# Recognition of a Limimaricola divalent cation tolerance protein by a minibinder

The target is a divalent cation tolerance protein from Limimaricola, or possibly one domain of it: MPTLIHTGCDSEKEARKIARALLERRLAAAVHIRKIDTLYRWEGEIHDHLEWRLDIKTVEARWNEVVAAITELHSYEEPAIFSTRIHRITTGALDWLEENCAE

The starting binder has 81 residues: FSEEFINLAMESLKEKLEELGIEGFEVEAEERGGLLFIYVVSSKELDEAEINDAHFDVVEKIPELRAVPKKLRNRFRKKKQ

Folding the sequences together gives this model.
Amino acid sequence: MPTLIHTGCDSEKEARKIARALLERRLAAAVHIRKIDTLYRWEGEIHDHLEWRLDIKTVEARWNEVVAAITELHSYEEPAIFSTRIHRITTGALDWLEENCAE
Amino acid sequence: FSEEFINLAMESLKEKLEELGIEGFEVEAEERGGLLFIYVVSSKELDEAEINDAHFDVVEKIPELRAVPKKLRNRFRKKKQ
Repeated sequence: MPTLIHTGCDSEKEARKIARALLERRLAAAVHIRKIDTLYRWEGEIHDHLEWRLDIKTVEARWNEVVAAITELHSYEEPAIFSTRIHRITTGALDWLEENCAE
Repeated sequence: FSEEFINLAMESLKEKLEELGIEGFEVEAEERGGLLFIYVVSSKELDEAEINDAHFDVVEKIPELRAVPKKLRNRFRKKKQ
């Protein structure tokens, strides 16, 4: 089942390190990296800083391994990691995802 | 966090930024919420993305910083004036 997994980190170098590891381990077929402005509430304040968002194109069967890899590599102790199910996908893209997330 | 650790984090980042030719900043530290924040403070328009990459490199290179259980953060703070 095709799935997007998302996380964010503090630097482009960190985002690329995580993305490369996921691809090398065949846990993702592609990783999109976006520089984003991030605002969030923490300890009574609204924080405002740059993040790099990773959108990880993968399959649901890899969820636990992707989470484990991100947790290992991420500079945060408890990074936010979440997923979005891909409801519909073209046949060629599905074949591509499955081929590149296979052992 | 020990004073020695805080000084190591601050001075390592300062040296890295100076090595990259970045000028017109100060480095400050604040403990908050169980984390140690290292602030790069400047009245200039510095490149926050470049500073963030520099911080990542410093932490990766220095074992003492990398051994802290993921509680070190860097932030840019624009100083008015």

The site includes the start of one target helix (E12 to K17), the end of another with its following loop (T71 to E77), and a region of strands bearing Y40, W42, H49, L50 and W52. The binder presents helix 2, helix 3 and its own strands to these surfaces. All structures and binding outcomes here are computed predictions, not measurements.

Each step makes one swap in the incumbent, the best binder so far, and is judged against it.

## The binder's strands and helix 3

The first step is R32K, in binder strand 1. The arginine forms salt bridges with target E43 and E45, hydrogen-bonds to the E43 backbone and rests against E45. The variant's predicted engagement with the target fades, and the starting design stays. Lysine merely lies against E43. Since the charge is unchanged, arginine's reach and broad hydrogen-bonding head are probably what matter.

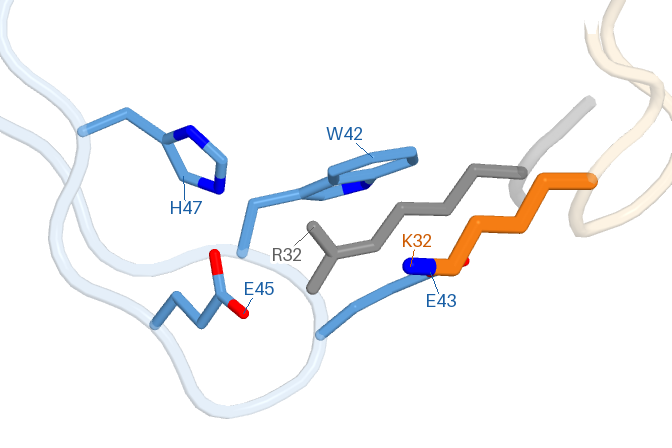
Binder swap R32K, with the old side chain in gray, the new one in orange, and target W42, E43, E45 and H47 in blue. Here and below, any dashes link polar atoms that lie close in one sampled model; the description keeps to bonds found in a majority of the models.

R75N, in binder strand 3, replaces an arginine that pairs with target D10, hydrogen-bonds to Y40 and leans on H49. As long as R75N is included, the binder is expected to underperform the incumbent, so R75 stays. Asparagine makes no lasting target contact. Elsewhere, binder F56 and E60 settle against target K17, while binder R32 loses its backbone bond to target E43. A short, neutral side chain seems unable to span this gap.

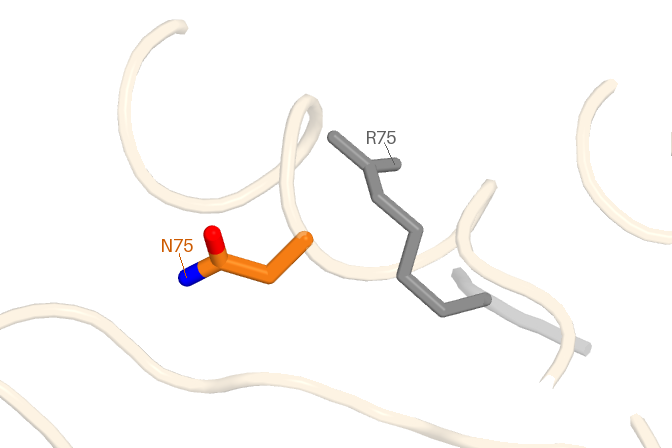
Binder swap R75N, with the old binder laid onto the new pose and no target residue near enough to draw.

L35Q puts a polar amide in binder strand 2, where leucine lies against target W42. If tested, it should come out behind the incumbent in predicted binding, and it is set aside. Glutamine finds no steady partner, and binder R32 loses bonds to target E43 and E45. Other contacts shift both ways, including a new hydrogen bond from binder D53 to target S11. The tryptophan ring probably prefers a nonpolar neighbor.

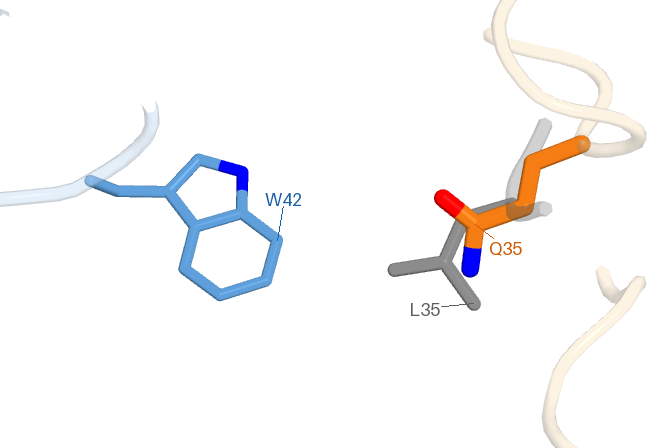
Binder swap L35Q beside target W42.

K70Q alters binder helix 3. The lysine hydrogen-bonds to the backbone of target T71, E72 and H74 and runs along the loop from H74 to E77. The predicted effect on engagement is a large reduction, and K70 is retained. The variant cannot be placed on the target with confidence. The end of a helix exposes carbonyl oxygens that attract a positive charge, so neutral glutamine is plausibly a poor substitute.

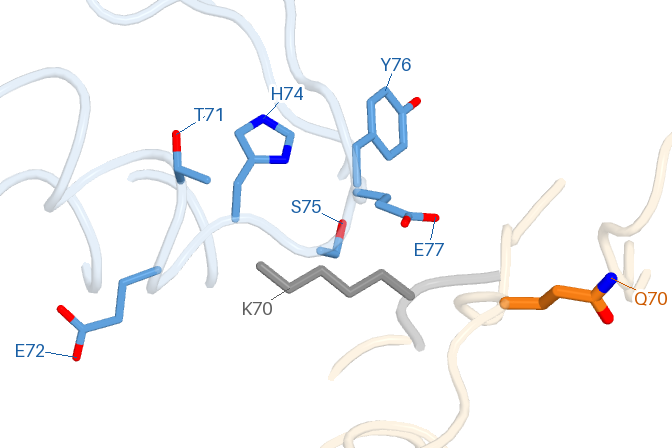
The K70Q variant laid onto the earlier pose, with target T71, E72 and H74 to E77.

N74T changes a residue of binder strand 3 that has no steady contact with the target. The variant's modelled engagement intensifies, and it becomes the incumbent. Threonine has no steady contact either. Binder F56 gains contact with target K17, and binder R75 loses its bond to target Y40, which does not clearly explain the gain. Threonine's preference for strands may help the binder hold its shape.

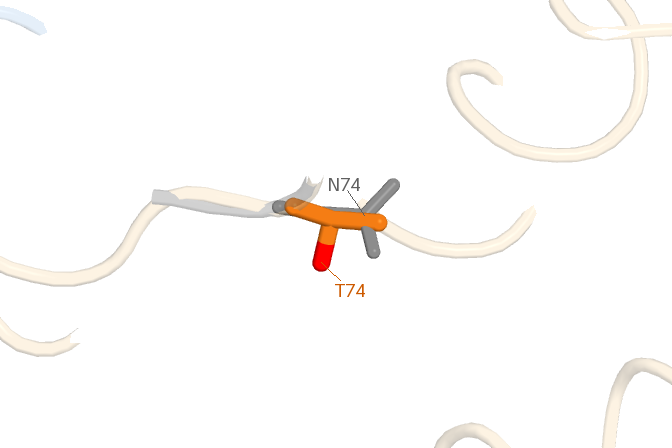
Binder swap N74T, with no target residue near enough to draw.

## The face of binder helix 2

F56W enlarges a binder ring that rests on target K13, E14 and K17. With F56W included, the binder is predicted to underperform the incumbent by a wide margin, and the swap is dropped. No reliable bound arrangement emerges. The hydrocarbon stems of these charged target residues may form a shelf that fits phenylalanine but cannot accommodate tryptophan.

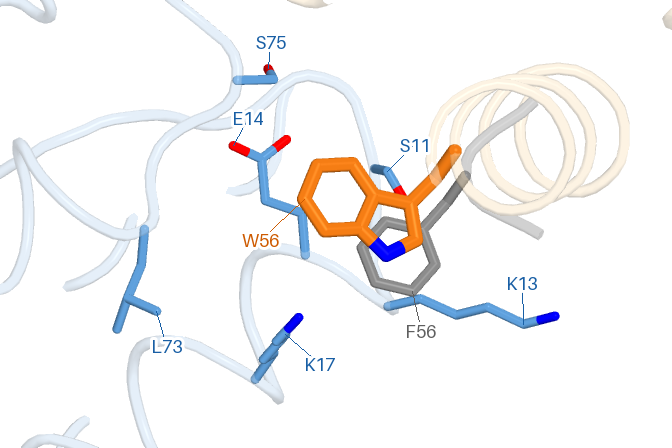
Binder swap F56W among target S11, K13, E14, K17, L73 and S75.

D53K reverses a charge. Binder D53 hydrogen-bonds to the backbone of target E12 and K13 and touches K13, but it also sits near the like charge of E12. If tested, D53K should come out far behind in computed binding, so the aspartate stays. The variant's position on the target is uncertain. Aspartate probably caps the exposed backbone NH groups at the start of the target helix, a role lysine cannot fill and one that appears to outweigh any repulsion from E12.

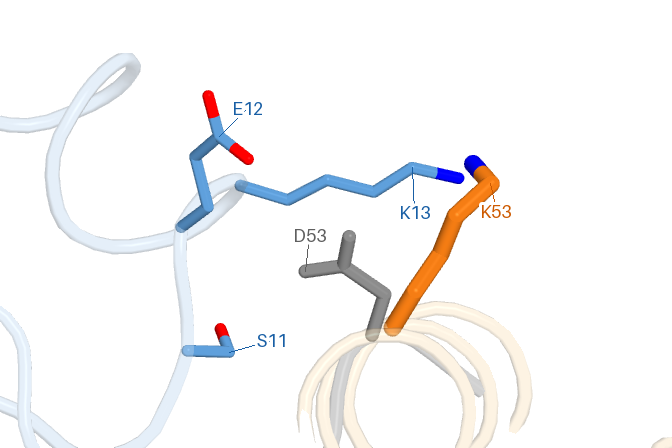
The D53K variant laid onto the earlier pose, with target S11, E12 and K13.

One turn along the binder helix, D57P replaces an aspartate that lies against target K13 and forms a salt bridge with it. The expected effect is sharply reduced engagement, and the incumbent stands. No trustworthy complex results. Proline both removes the charge and tends to disrupt a helix, and this step cannot separate the two effects.

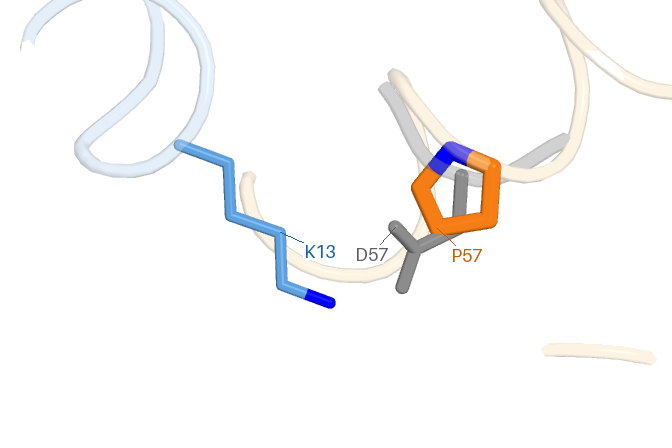
The D57P variant laid onto the earlier pose, with target K13.

N52A trims a binder asparagine that hydrogen-bonds to the backbone of target D10 and touches S11. Engagement is predicted to intensify, and N52A joins N74T in the incumbent. Alanine gives up the hydrogen bond, still touches target S11 and now meets target W52. A methyl group may fit this spot more comfortably, and alanine's strong helical preference could also help.

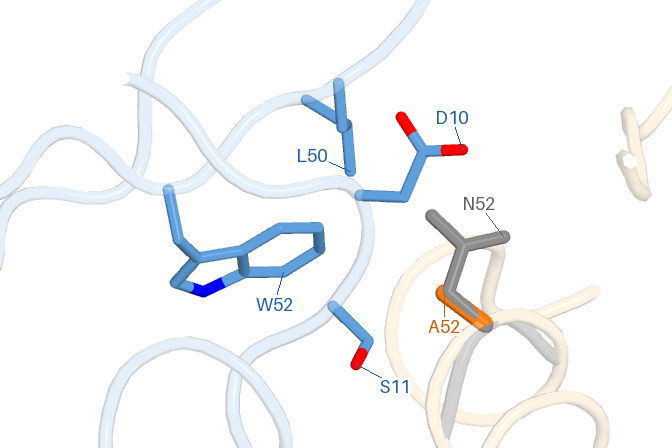
Binder swap N52A near target D10, S11, L50 and W52.

D57S puts a small, polar residue in place of the binder aspartate paired with target K13. As long as it is present, the binder is expected to fall far short of the incumbent, so D57 is kept. This variant also lacks a dependable placement. Serine distorts a helix much less than proline, which points to the lost salt bridge as a likely cost common to both swaps.

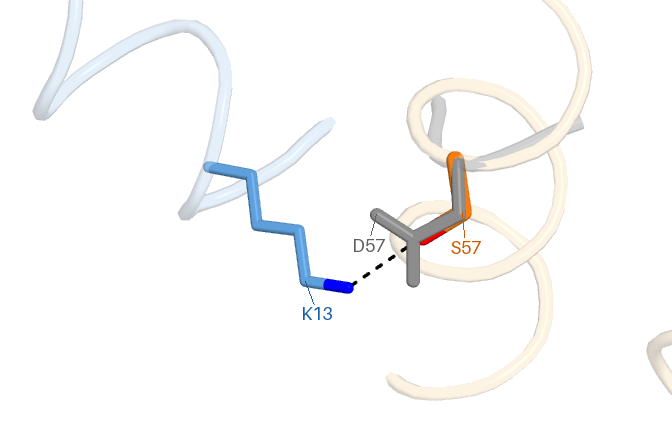
Binder swap D57S beside target K13.

## Around the target's loops

P69R, in binder helix 3, replaces a proline with no persistent target contact. If tested, it should come out ahead of the incumbent in predicted binding, and it is carried forward with N52A and N74T. The arginine hydrogen-bonds to the backbone of target E72, L73 and H74, although binder K71 loses its salt bridge to target E77. The gain probably comes from another positive group at the helix end that binder K70 already engages.

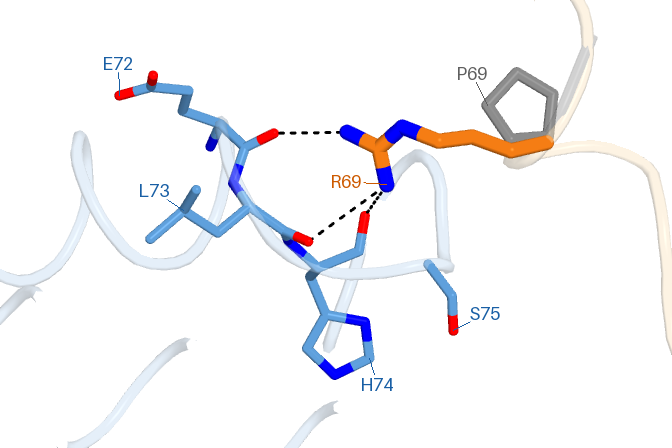
Binder swap P69R with target E72, L73, H74 and S75.

R75S shortens the binder arginine that, in the present incumbent, pairs with target D10, rests on H49 and hydrogen-bonds to Y76. The modelled effect is reduced engagement, and the swap is not kept. Serine holds no steady contact, and binder R32 loses its backbone bond to target E43 and its hold on E45. Binder K70 gains a bond to the target Y76 backbone. As with asparagine, the likely problem is too little reach and no positive charge.

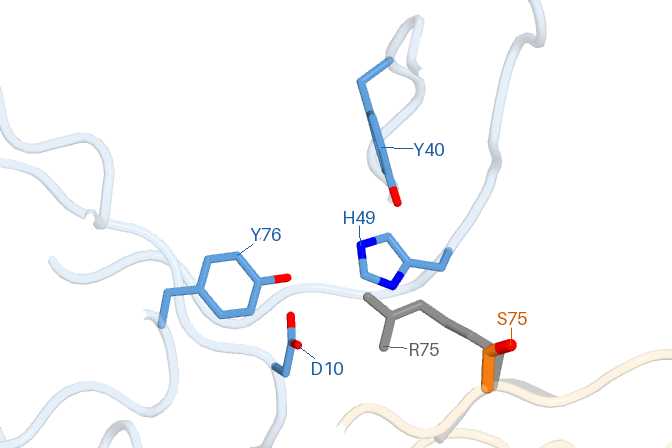
Binder swap R75S with target D10, Y40, H49 and Y76.

## Side chains along binder helices 2 and 3

F56V substitutes a small, branched side chain for the binder ring lying across target K13, E14 and K17. The variant's predicted engagement fades steeply, and F56 remains. Its binding geometry is left unresolved. Valine probably covers too little of the surface and is less suited to a helix. Together with F56W, this suggests that size and shape matter here beyond simple hydrophobicity.

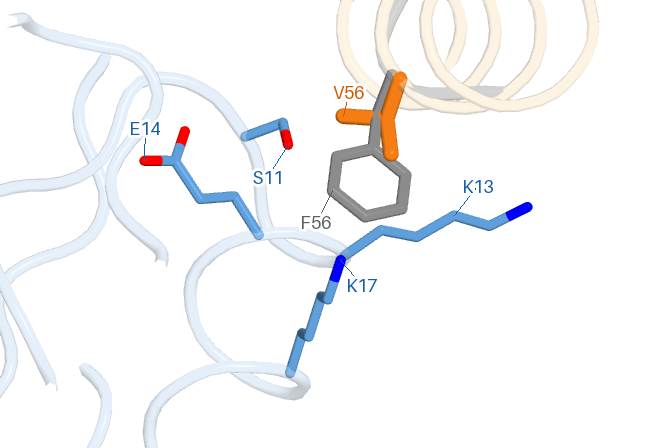
The F56V variant laid onto the earlier pose, with target S11, K13, E14 and K17.

E48Y, in binder helix 2, replaces a glutamate that lies against target L50 and hydrogen-bonds to its backbone. With E48Y included, the binder is predicted to trail the incumbent badly, and the swap is discarded. Tyrosine only grazes L50. Binder R32 and R69 also lose backbone bonds to target E43 and L73, respectively, and binder F56 parts from target K17. The carboxylate may anchor the binder at a strand edge, so that replacing it with a bulky ring disturbs distant contacts too.

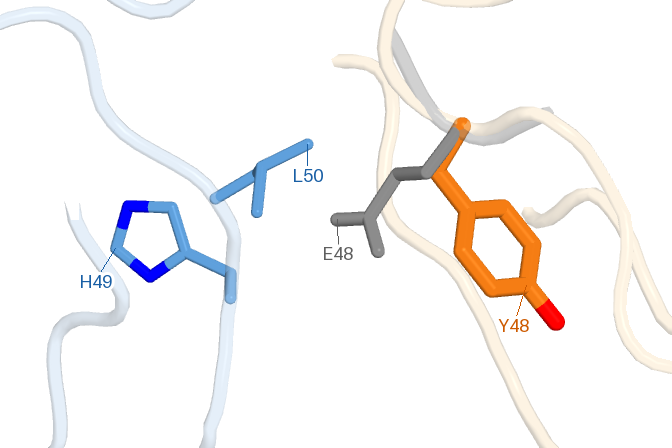
Binder swap E48Y beside target H49 and L50.

K70N replaces the binder lysine that now bonds to the backbone of target T71 and H74 and lies along S75, Y76 and E77. If tested, it should finish far behind in modelled binding, so lysine stays. Asparagine touches target Y76 and E77 and hydrogen-bonds to E77, but the bonds at the helix end are gone, as is the bond from binder R75 to target Y76. Both neutral amides tried here fare poorly, suggesting that the position needs a positive charge on a long arm.

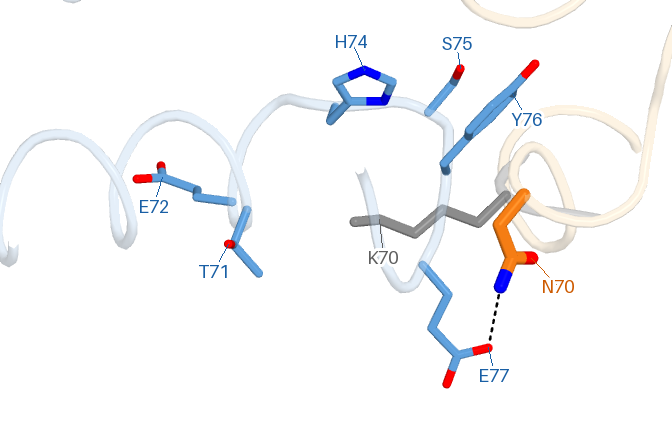
Binder swap K70N with target T71, E72 and H74 to E77.

A52V adds bulk to the binder alanine that meets target S11 and W52. The computed effect on engagement is a severe reduction, and alanine is retained. No convincing bound structure is found. Since the original asparagine is accommodated, size alone is an unlikely explanation. Valine branches next to the backbone, which may crowd the target or strain the binder helix.

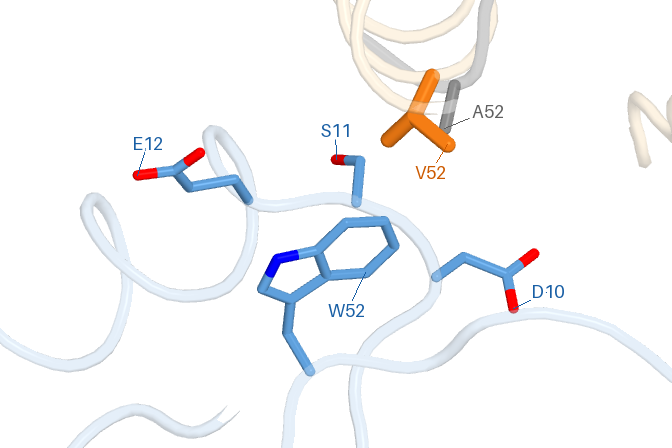
The A52V variant laid onto the earlier pose, with target D10, S11, E12 and W52.

R69H exchanges the binder arginine bonded to the backbone of target E72, L73 and H74 for histidine. The variant's engagement is expected to fade, and R69 stays. Histidine only brushes target H74 and S75. Being shorter and mostly uncharged at neutral pH, it probably cannot serve the same carbonyl oxygens.

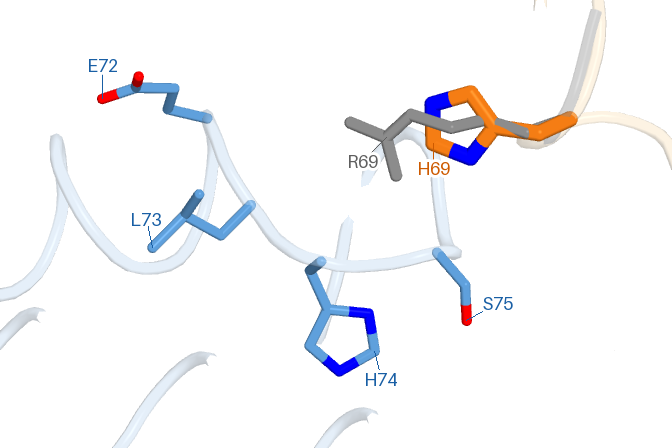
Binder swap R69H with target E72, L73, H74 and S75.

## The interface as a whole

The best design carries N52A, P69R and N74T. It is predicted to bind far better than the starting design, and its interface is modelled with confidence.

Its sequence is: FSEEFINLAMESLKEKLEELGIEGFEVEAEERGGLLFIYVVSSKELDEAEIADAHFDVVEKIPELRAVRKKLRTRFRKKKQ

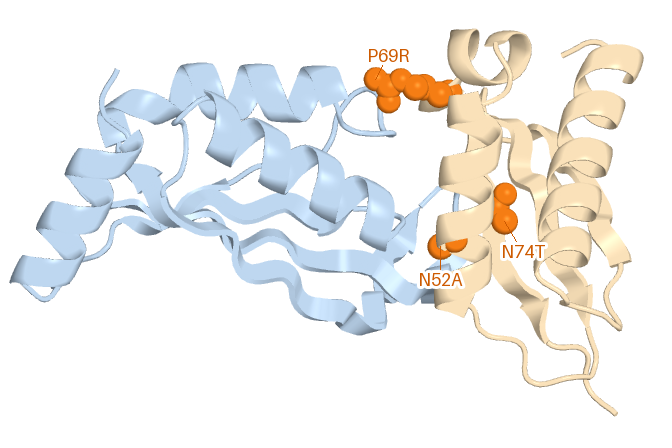
The final complex, with the target in pale blue, the binder in pale orange, and the side chains changed by N52A, P69R and N74T as orange spheres.

The predictions favor a binder that matches charged side chains to the target's exposed backbone. Binder D53 suits the start of the target helix at E12 and K13, while the long, positive R69 and K70 of the binder suit the helix end around target T71 to H74. Binder E48 holds the backbone of target L50. Charge pairs add to this, with binder D57 facing target K13 and binder arginines 32 and 75 reaching target E45 and D10.

For packing, the predictions favor phenylalanine at binder position 56, alanine at 52, and leucine at 35 against target W42. Threonine is preferred to asparagine at binder position 74, apparently for an indirect reason. Binder F37, A49, E60 and R73 also contact the target, but no step tests them.

The swaps to avoid, on these predictions, are those that shorten the binder's basic side chains at 32, 69, 70 and 75, remove its acids at 48, 53 and 57, or make position 35 polar. A larger ring or a small branched residue at 56, and branching close to the backbone at 52, are also strongly disfavored.